The target was a FecR family protein from Bordetella pertussis.

Target sequence: MADASTGVGERRQIVPGPGVRLVLASDSAVRLRIDATRRAIALLRGEMLVDVHSGAAQPALQVDTGYGMALAEQARFGVCRAGGSARIGVYAGSVQVASAPHAPWHRGEAGESLRLD

Starting nanobody, numbered sequentially along the chain: EVQLQASGGGLVQAGGSLRLSCAASGRTFSISTTAWFRQAPGKEREFVTAINLWTGTTSYTDSVKGRFTISRDNAKNTVYLEMNSLKPEDTAVYYCATSRLGLDDEDDYEGEVDYWGQGTQVTVSS

Predicted complex (target, then binder):
């Protein structure tokens, strides 16, 4: 069950909590858990742009892409699900990604694109 | 989608130990948190402990702190609960549960559980 979604051709900006801003692109859906102890998003379908700024006591934002996990504390990045994979494009800051909990983490910097499949 | 198999329950004397296992299969790469809940006869099911599979962060309800330890083997998709210094009040059916976005340890948040395993009975005799 999605907490927020968009139809085809729709775009939607969401501020689910302090330091987190999302833009959902066309035909997208997310689940969200952002509170004092958790900052987690699951992208269920489609594409979103994420802008995250973590204060001193805030946990890193966890993004379940459907094909692995992205972690970010200070970043602006896009996540797109298509064709059995997820692509993460980093516009500012850095993002760490892993395809499975036991897999190595890889860091992406501004200007880089990362793939999870 | 995700199947959970809990095992390791049994009968044990007070002061004894048991190790429970929760093995996951299916689309396990989308699981963020695995938790144990328990339900004693005549009581509501309650949170016991949880572990975040990506970060390793753990949480425990107060009544089990220092006696129970949750751990993970991500390569085997299995989470363990080591229960030591068992008391008769630990008698319950123990359920493993998973969530994509995490589970809270303080509230009635069973609605955030995505998949439940079958229970395994733990009985602690005095």
């Amino acid at each position: 069950m999605a907490d927020a979604s968009t139809g085809v051709g729709e775009r939607r900006q969401i501020v689910p909590g302090p330091g987190v801003r999302l833009v959902l692109a066309s035909d997208s859906a997310v689940r969200l858990r952002i509170d004092a102890t958790r900052r987690a998003i699951a992208l269920l379908r489609g594409e979103m742009l994420v802008d995250v700024h973590s204060g001193a006591a805030q946990p890193a934002l966890q993004v379940d892409t459907g094909y692995g996990m992205a972690l970010a504390e200070q970043a602006r990045f896009g996540v797109c699900r298509a064709g059995g994979s997820a692509r993460i494009g980093v516009y500012a800051g850095s993002v760490q990604v892993a395809s499975a909990p036991h897999a190595p983490w890889h860091r992406g910097e501004a200007g880089e694109s990362l793939r999870l499949d | 989608e995700v199947q959970l198999q809990a095992s390791g329950g049994g009968l044990v004397q007070a002061g004894g130990s048991l190790r429970l296992s929760c093995a996951a299969s299916g689309r396990t790469f989308s699981i963020s948190t695995t938790a144990w809940f328990r339900q004693a006869p005549g009581k509501e099911r309650e949170f016991v402990t949880a572990i975040n599979l990506w970060t390793g962060t753990t949480s425990y309800t107060d009544s089990v702190k220092g006696r129970f330890t949750i751990s993970r083997d991500n390569a085997k998709n299995t989470v363990y609960l080591e229960m030591n210094s068992l008391k008769p009040e630990d008698t319950a059916v123990y359920y493993c549960a998973t969530s994509r976005l995490g589970l809270d340890d303080e509230d009635d948040y069973e609605g955030e559980v995505d998949y439940w395993g079958q229970g395994t009975q733990v009985t602690v005799s005095s």

All structures and binding outcomes were computed predictions rather than measurements.

The first variant combined Phe29→Trp, Ser30→Asn and Asp114→Gln. In the binder's CDR1, Phe29 had rested on target Gly66 and Ser30 had grazed target Asp64, while Asp114 in CDR3 had formed a salt bridge with target Arg31. As a result of the substitutions, predicted affinity decreased. None of the new residues held a steady contact. Losing the charge pair was a plausible cause, though it was not isolated.

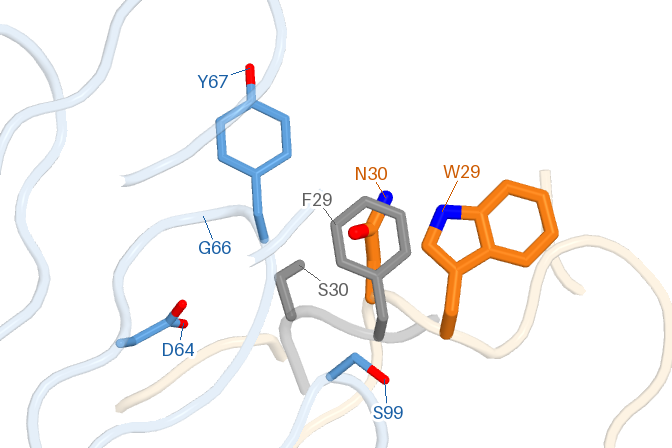
Phe29→Trp and Ser30→Asn near target Asp64, Gly66 and Tyr67, with old side chains gray, new ones orange and target residues blue. The close-ups each come from a single predicted structure, whose polar contacts are dashed; the text follows the consensus of the predictions, so the two can differ.

The starting design, still the template, next received Ser30→Ala, Leu101→Val and Leu103→Asn. Leu101 in CDR3 had nestled against target strand residues Arg31, Leu32, Arg33, Ala40, Ile41 and Ala42, while Ser30 and Leu103 had brushed target Asp64 and Arg38, respectively. Modelled binding afterward was weaker. No reliable pose emerged, so it remained a guess that valine was too short for that patch.

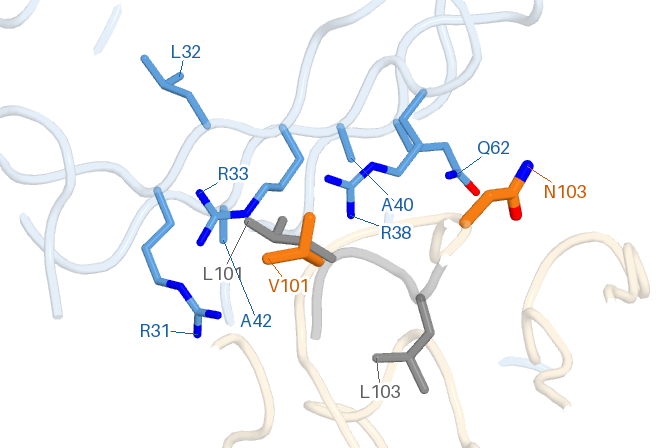
Leu101→Val and Leu103→Asn with target Arg31, Arg33, Arg38 and Ala42.

Glu112→Asp shortened a CDR3 side chain that had lain against target Arg33 and formed salt bridges with it and Arg38. The substitution rendered the binder far stickier toward the target in the prediction, and this variant became the template. Asp112 kept those contacts, and binder Asp104 gained a hydrogen bond to target Thr37. The shorter acid may have seated the loop better while preserving its charge.

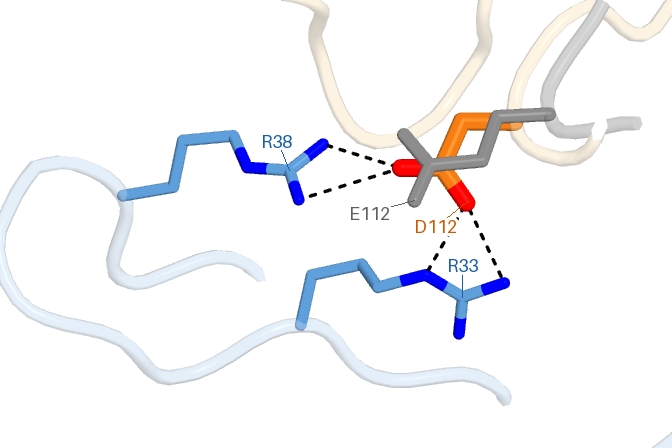
Glu112→Asp with target Arg33 and Arg38.

Trp54→Tyr altered a CDR2 ring that had covered target Gly68, Met69, Ala98, Ser99, Ala100, Pro101 and Trp105. Compared with the template, it produced roughly equivalent predicted binding and was not kept. Tyr54 reached all of these but Ser99, suggesting that a smaller aromatic could serve this largely nonpolar patch. Elsewhere, hydrogen bonds to the target backbone appeared, while binder Asp104 lost its salt bridge to target Arg38.

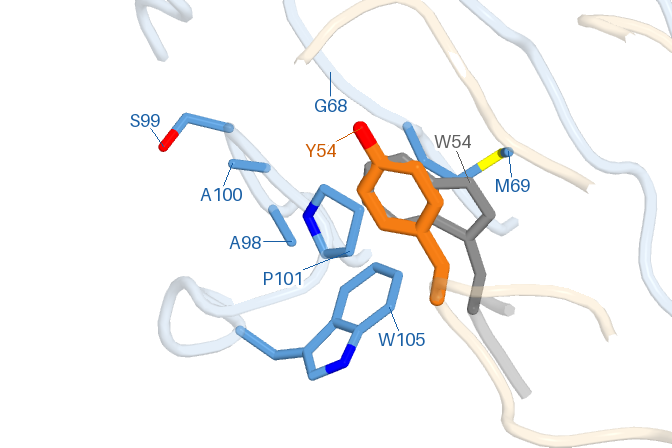
Trp54→Tyr with target Met69, Pro101 and Trp105.

Glu106→Ala trimmed a CDR3 residue that had only skimmed target Thr37. Given this substitution, the variant was expected to roughly equal the template, which stayed in place. Ala106 made no steady contact, and binder Asp104 lost its bridge to target Arg38, so neither interaction seemed essential.

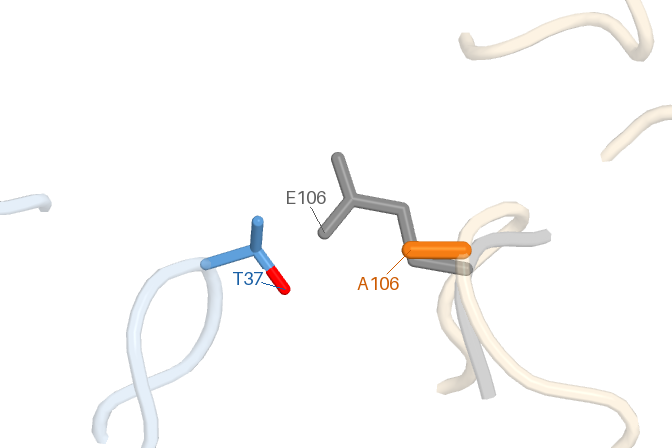
Glu106→Ala beside target Thr37.

Asp114→Asn neutralized the binder's partner for target Arg31. As a result, computed affinity decreased. Asn114 had no lasting contact despite its similar size, which pointed to the negative charge as the useful feature.

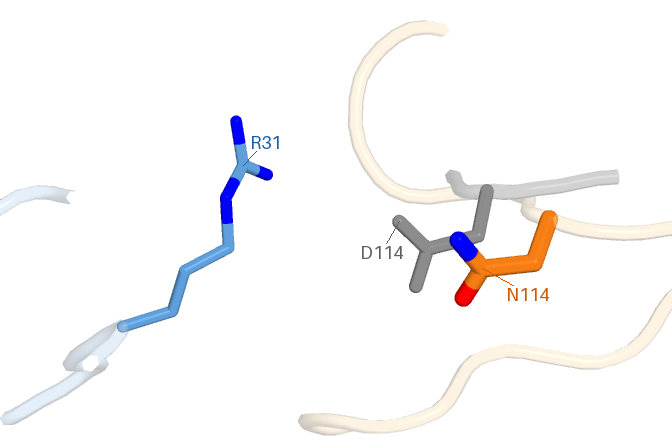
Asp114→Asn beside target Arg31.

Glu106→Pro replaced the glutamate lying lightly against target Thr37. Predicted binding after the substitution was weaker. Pro106 did not engage the target, and binder Asp104 lost its hydrogen bond to target Thr37, although binder Asp108 gained a bridge to target Arg38. Since alanine had been tolerated, proline's backbone constraint probably disturbed the loop.

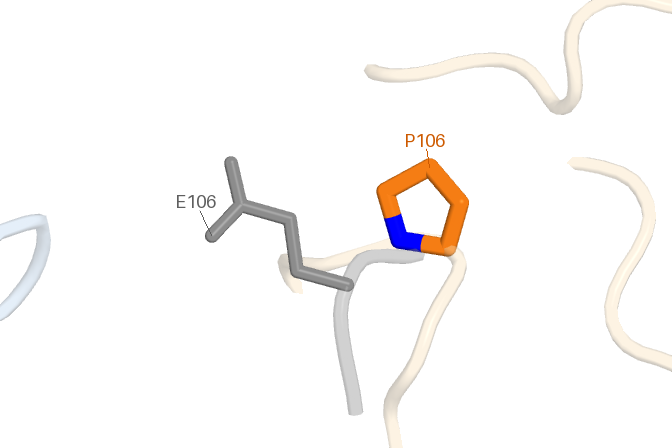
Glu106→Pro, with the old binder laid onto the new pose.

Asp114→Tyr put an aromatic ring in place of the acid paired with target Arg31. In the model, this left the binder far less sticky. Tyr114 found no steady partner, the pose shifted, and binder Arg100 lost its salt bridge to target Asp64. Added bulk likely compounded the loss of charge.

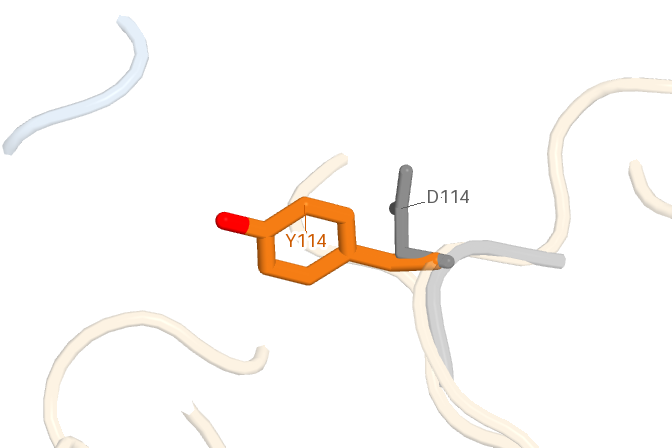
Asp114→Tyr, with the old binder superimposed on the new pose.

Thr55→Ala changed a CDR2 residue in marginal contact with target Gln62. Compared with the template, it produced much looser predicted binding. Ala55 had no stable contact, but so small a change did not explain the drop. Threonine may have supported the shape of CDR2.

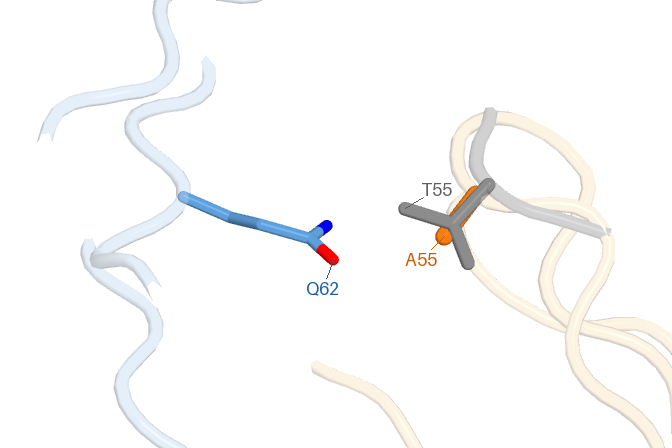
Thr55→Ala beside target Gln62.

Ser30→Asp, Asp104→Tyr and Asp114→Thr came together. Ser30 had grazed target Asp64, Asp104 had bonded to target Thr37 and Arg38, and Asp114 had paired with target Arg31. Given these substitutions, the variant was expected to fall far short of the template. The pose shifted, Tyr104 only brushed target Arg38, and Asp30 and Thr114 held no steady contacts. Removing acids that faced arginines, or adding one near a target aspartate, could have contributed.

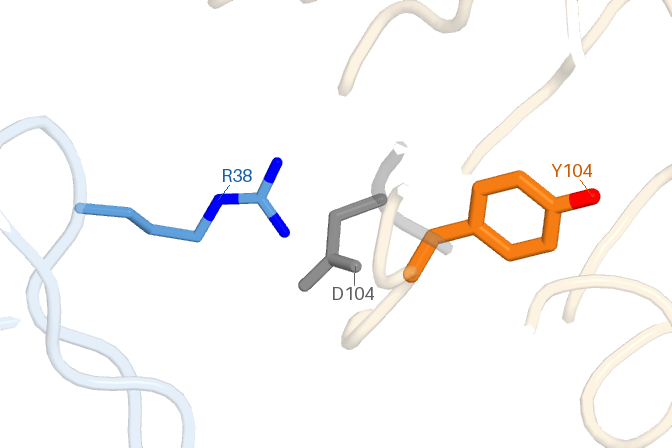
Asp104→Tyr near target Arg38, with the old binder laid onto the new pose.

Phe29→Leu exchanged a CDR1 ring that, in this template, had scarcely reached target Gly66. As a result, predicted affinity increased, and Leu29 joined Asp112 in the template. Leucine settled against target Tyr67 and Ala100, apparently fitting where the rigid ring had not. Binder Leu53 meanwhile lost contact with target Pro101, and Asp104 its bridge to target Arg38.

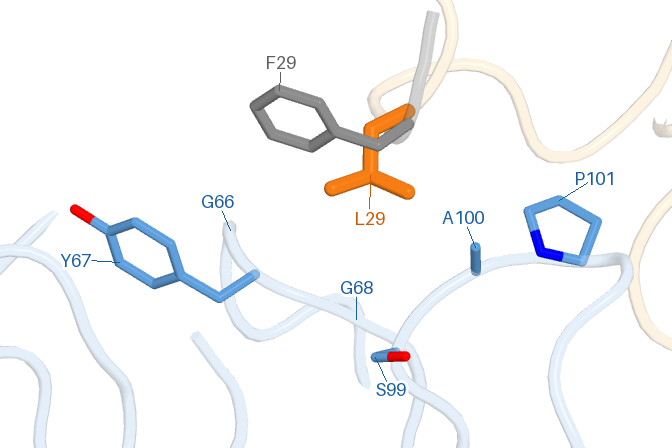
Phe29→Leu with target Gly66, Tyr67 and Ala100.

The next variant carried Leu29→Tyr, Trp54→Tyr and Ser99→Thr. Leu29 had touched target Tyr67 and Ala100, Trp54 had covered the patch around target Met69, and binder Ser99 in CDR3 had lacked a steady contact. Computed binding afterward was far weaker. Tyr29 lay on target Gly66 and Tyr67, Tyr54 kept most of its patch, and Thr99 grazed target Arg31. Position 29's lost contact with target Ala100 may have mattered, but the effects were not separable.

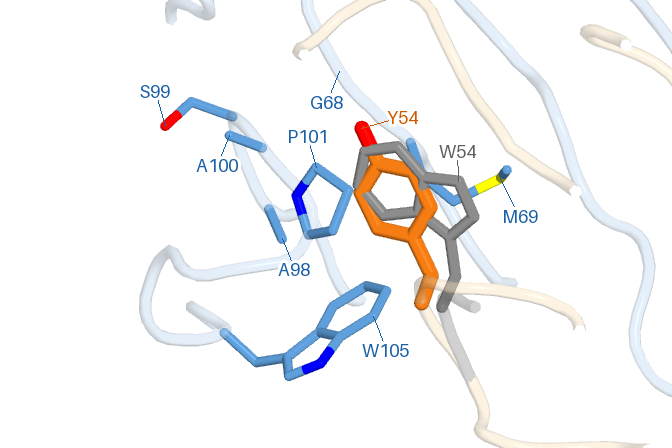
Trp54→Tyr with target Met69, Ala100 and Trp105.

Ser30→Asn, Arg100→His and Leu103→Ile followed. Arg100 in CDR3 had leaned on target Ala42 and bridged to target Asp64, while Ser30 and Leu103 had skimmed target Asp64 and Arg38. The substitutions made the modelled binder much less sticky. Asn30 and Ile103 kept those faint contacts, but His100 merely brushed target Arg31. The likeliest cause was that histidine, shorter and mostly neutral, could not sustain the salt bridge.

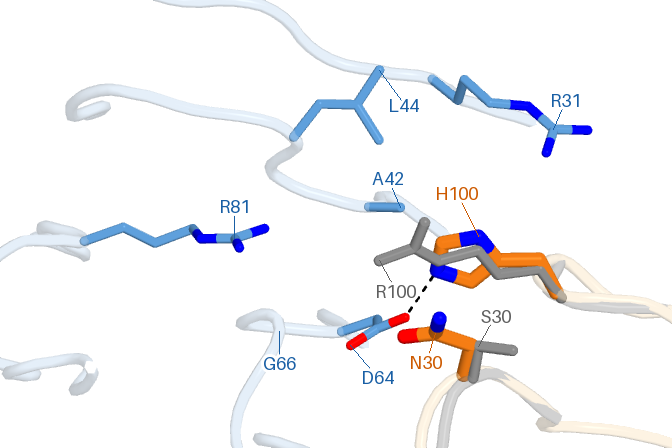
Arg100→His and Ser30→Asn with target Arg31, Ala42 and Asp64.

Trp54→Tyr was then tried alone on the Leu29 template, where tryptophan still spanned the patch around target Met69 and Trp105. Against that template, it produced looser predicted binding. Tyr54 again missed target Ser99; binder Leu53 regained target Pro101, while binder Leu101 lost target Arg33. The same substitution had been neutral earlier, so its effect seemed to depend on the surrounding sequence.

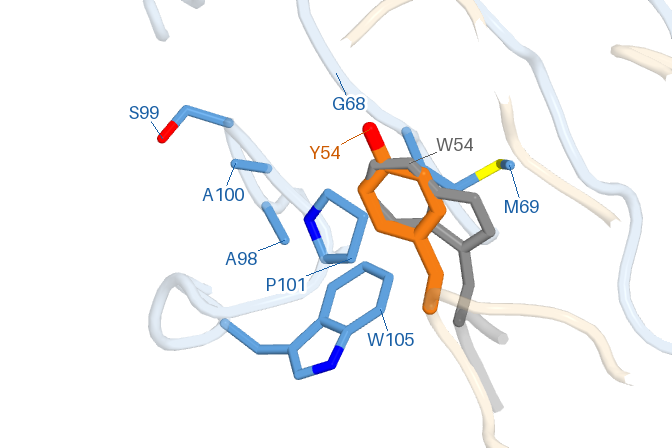
Trp54→Tyr with target Met69, Ser99 and Trp105.

Another variant joined Trp54→Tyr with Glu106→Ala and Tyr109→Phe. Trp54 had occupied its usual patch, Glu106 had grazed target Thr37, and Tyr109 in CDR3 had made no steady contact. Given these substitutions, the variant was expected to surpass the template, and it took over that role. Tyr54 kept most of the patch, Ala106 brushed target Arg38, and Phe109 remained unengaged. Binder Leu53 and Arg100 gained packing against target Pro101 and Leu44, respectively, while binder Leu101 and Gly102 shed some contacts. CDR3 may have resettled favorably, but no single substitution could be credited.

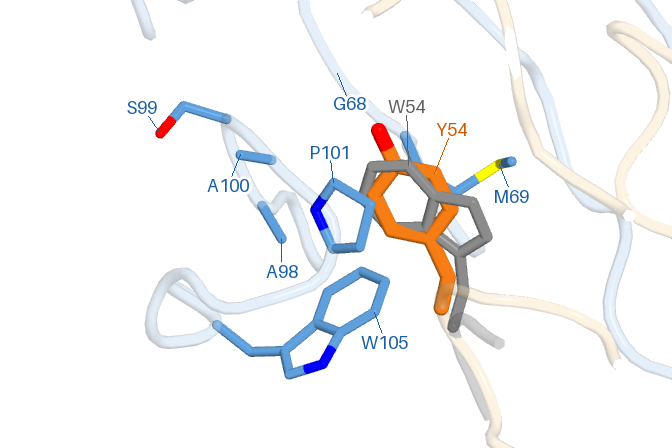
Trp54→Tyr with target Gly68, Met69 and Pro101.

Tyr54→Trp, Ala106→Glu and Asp112→Glu restored three starting residues. Tyr54 had covered the patch around target Met69, Ala106 had skimmed target Arg38, and Asp112 had made a backbone hydrogen bond with target Arg31 and a salt bridge with target Arg33. As a result of the reversions, predicted affinity fell sharply. Trp54 matched tyrosine's contacts, Glu106 grazed target Thr37, and Glu112 kept the bridge but lost the hydrogen bond. This fitted the earlier preference for aspartate at 112 without isolating it.

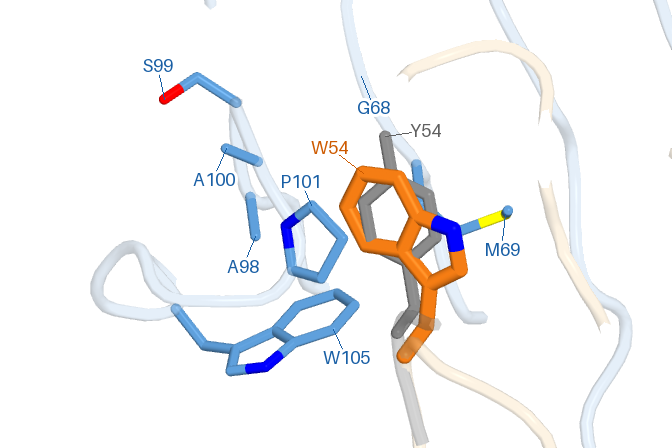
Tyr54→Trp with target Met69, Pro101 and Trp105.

Arg27→Glu reversed the charge of a CDR1 residue that had hydrogen-bonded to the backbone of target Gly66, close to target Arg81. Predicted binding afterward was about the same, and the template was retained. Glu27 made no steady contact, so relief of charge repulsion may have offset the lost bond.

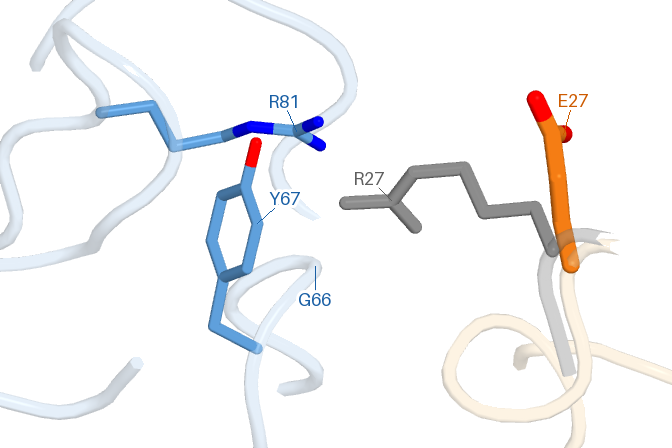
Arg27→Glu with target Gly66, Tyr67 and Arg81.

The best design carried Phe29→Leu, Trp54→Tyr, Glu106→Ala, Tyr109→Phe and Glu112→Asp, and was predicted to bind far better than the starting nanobody, with a confidently modelled interface.

Final sequence: EVQLQASGGGLVQAGGSLRLSCAASGRTLSISTTAWFRQAPGKEREFVTAINLYTGTTSYTDSVKGRFTISRDNAKNTVYLEMNSLKPEDTAVYYCATSRLGLDDADDFEGDVDYWGQGTQVTVSS

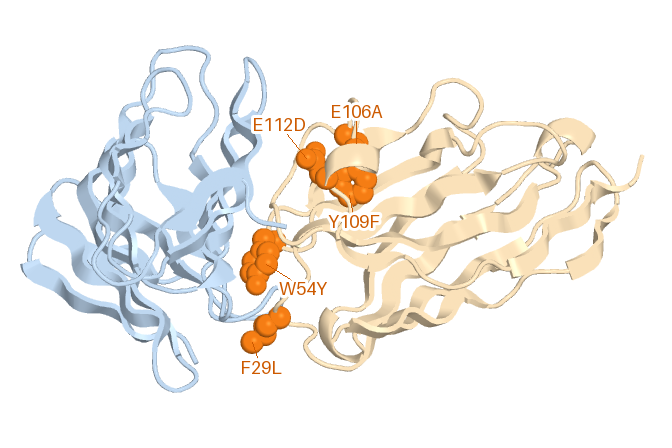
The whole final complex, with the target pale blue, the binder pale orange and side chains that differ from the start as orange spheres.

The predictions favored a binder whose CDR3 complemented the charges on the target's strands: Asp112 facing target Arg33, Asp114 facing target Arg31, and Arg100 facing target Asp64. They also favored nonpolar packing, with leucine at 29 against target Tyr67 and Ala100. Leu101 stayed on target Ala40, Ile41 and Ala42, and an aromatic at 54 covered target Met69, Pro101 and Trp105, the choice of tyrosine or tryptophan depending on context. In the binder, the predictions argued against removing the acid at 114, lengthening the one at 112, placing proline at 106 or trimming Thr55 to alanine, and less conclusively against large rings at 29 and histidine at 100.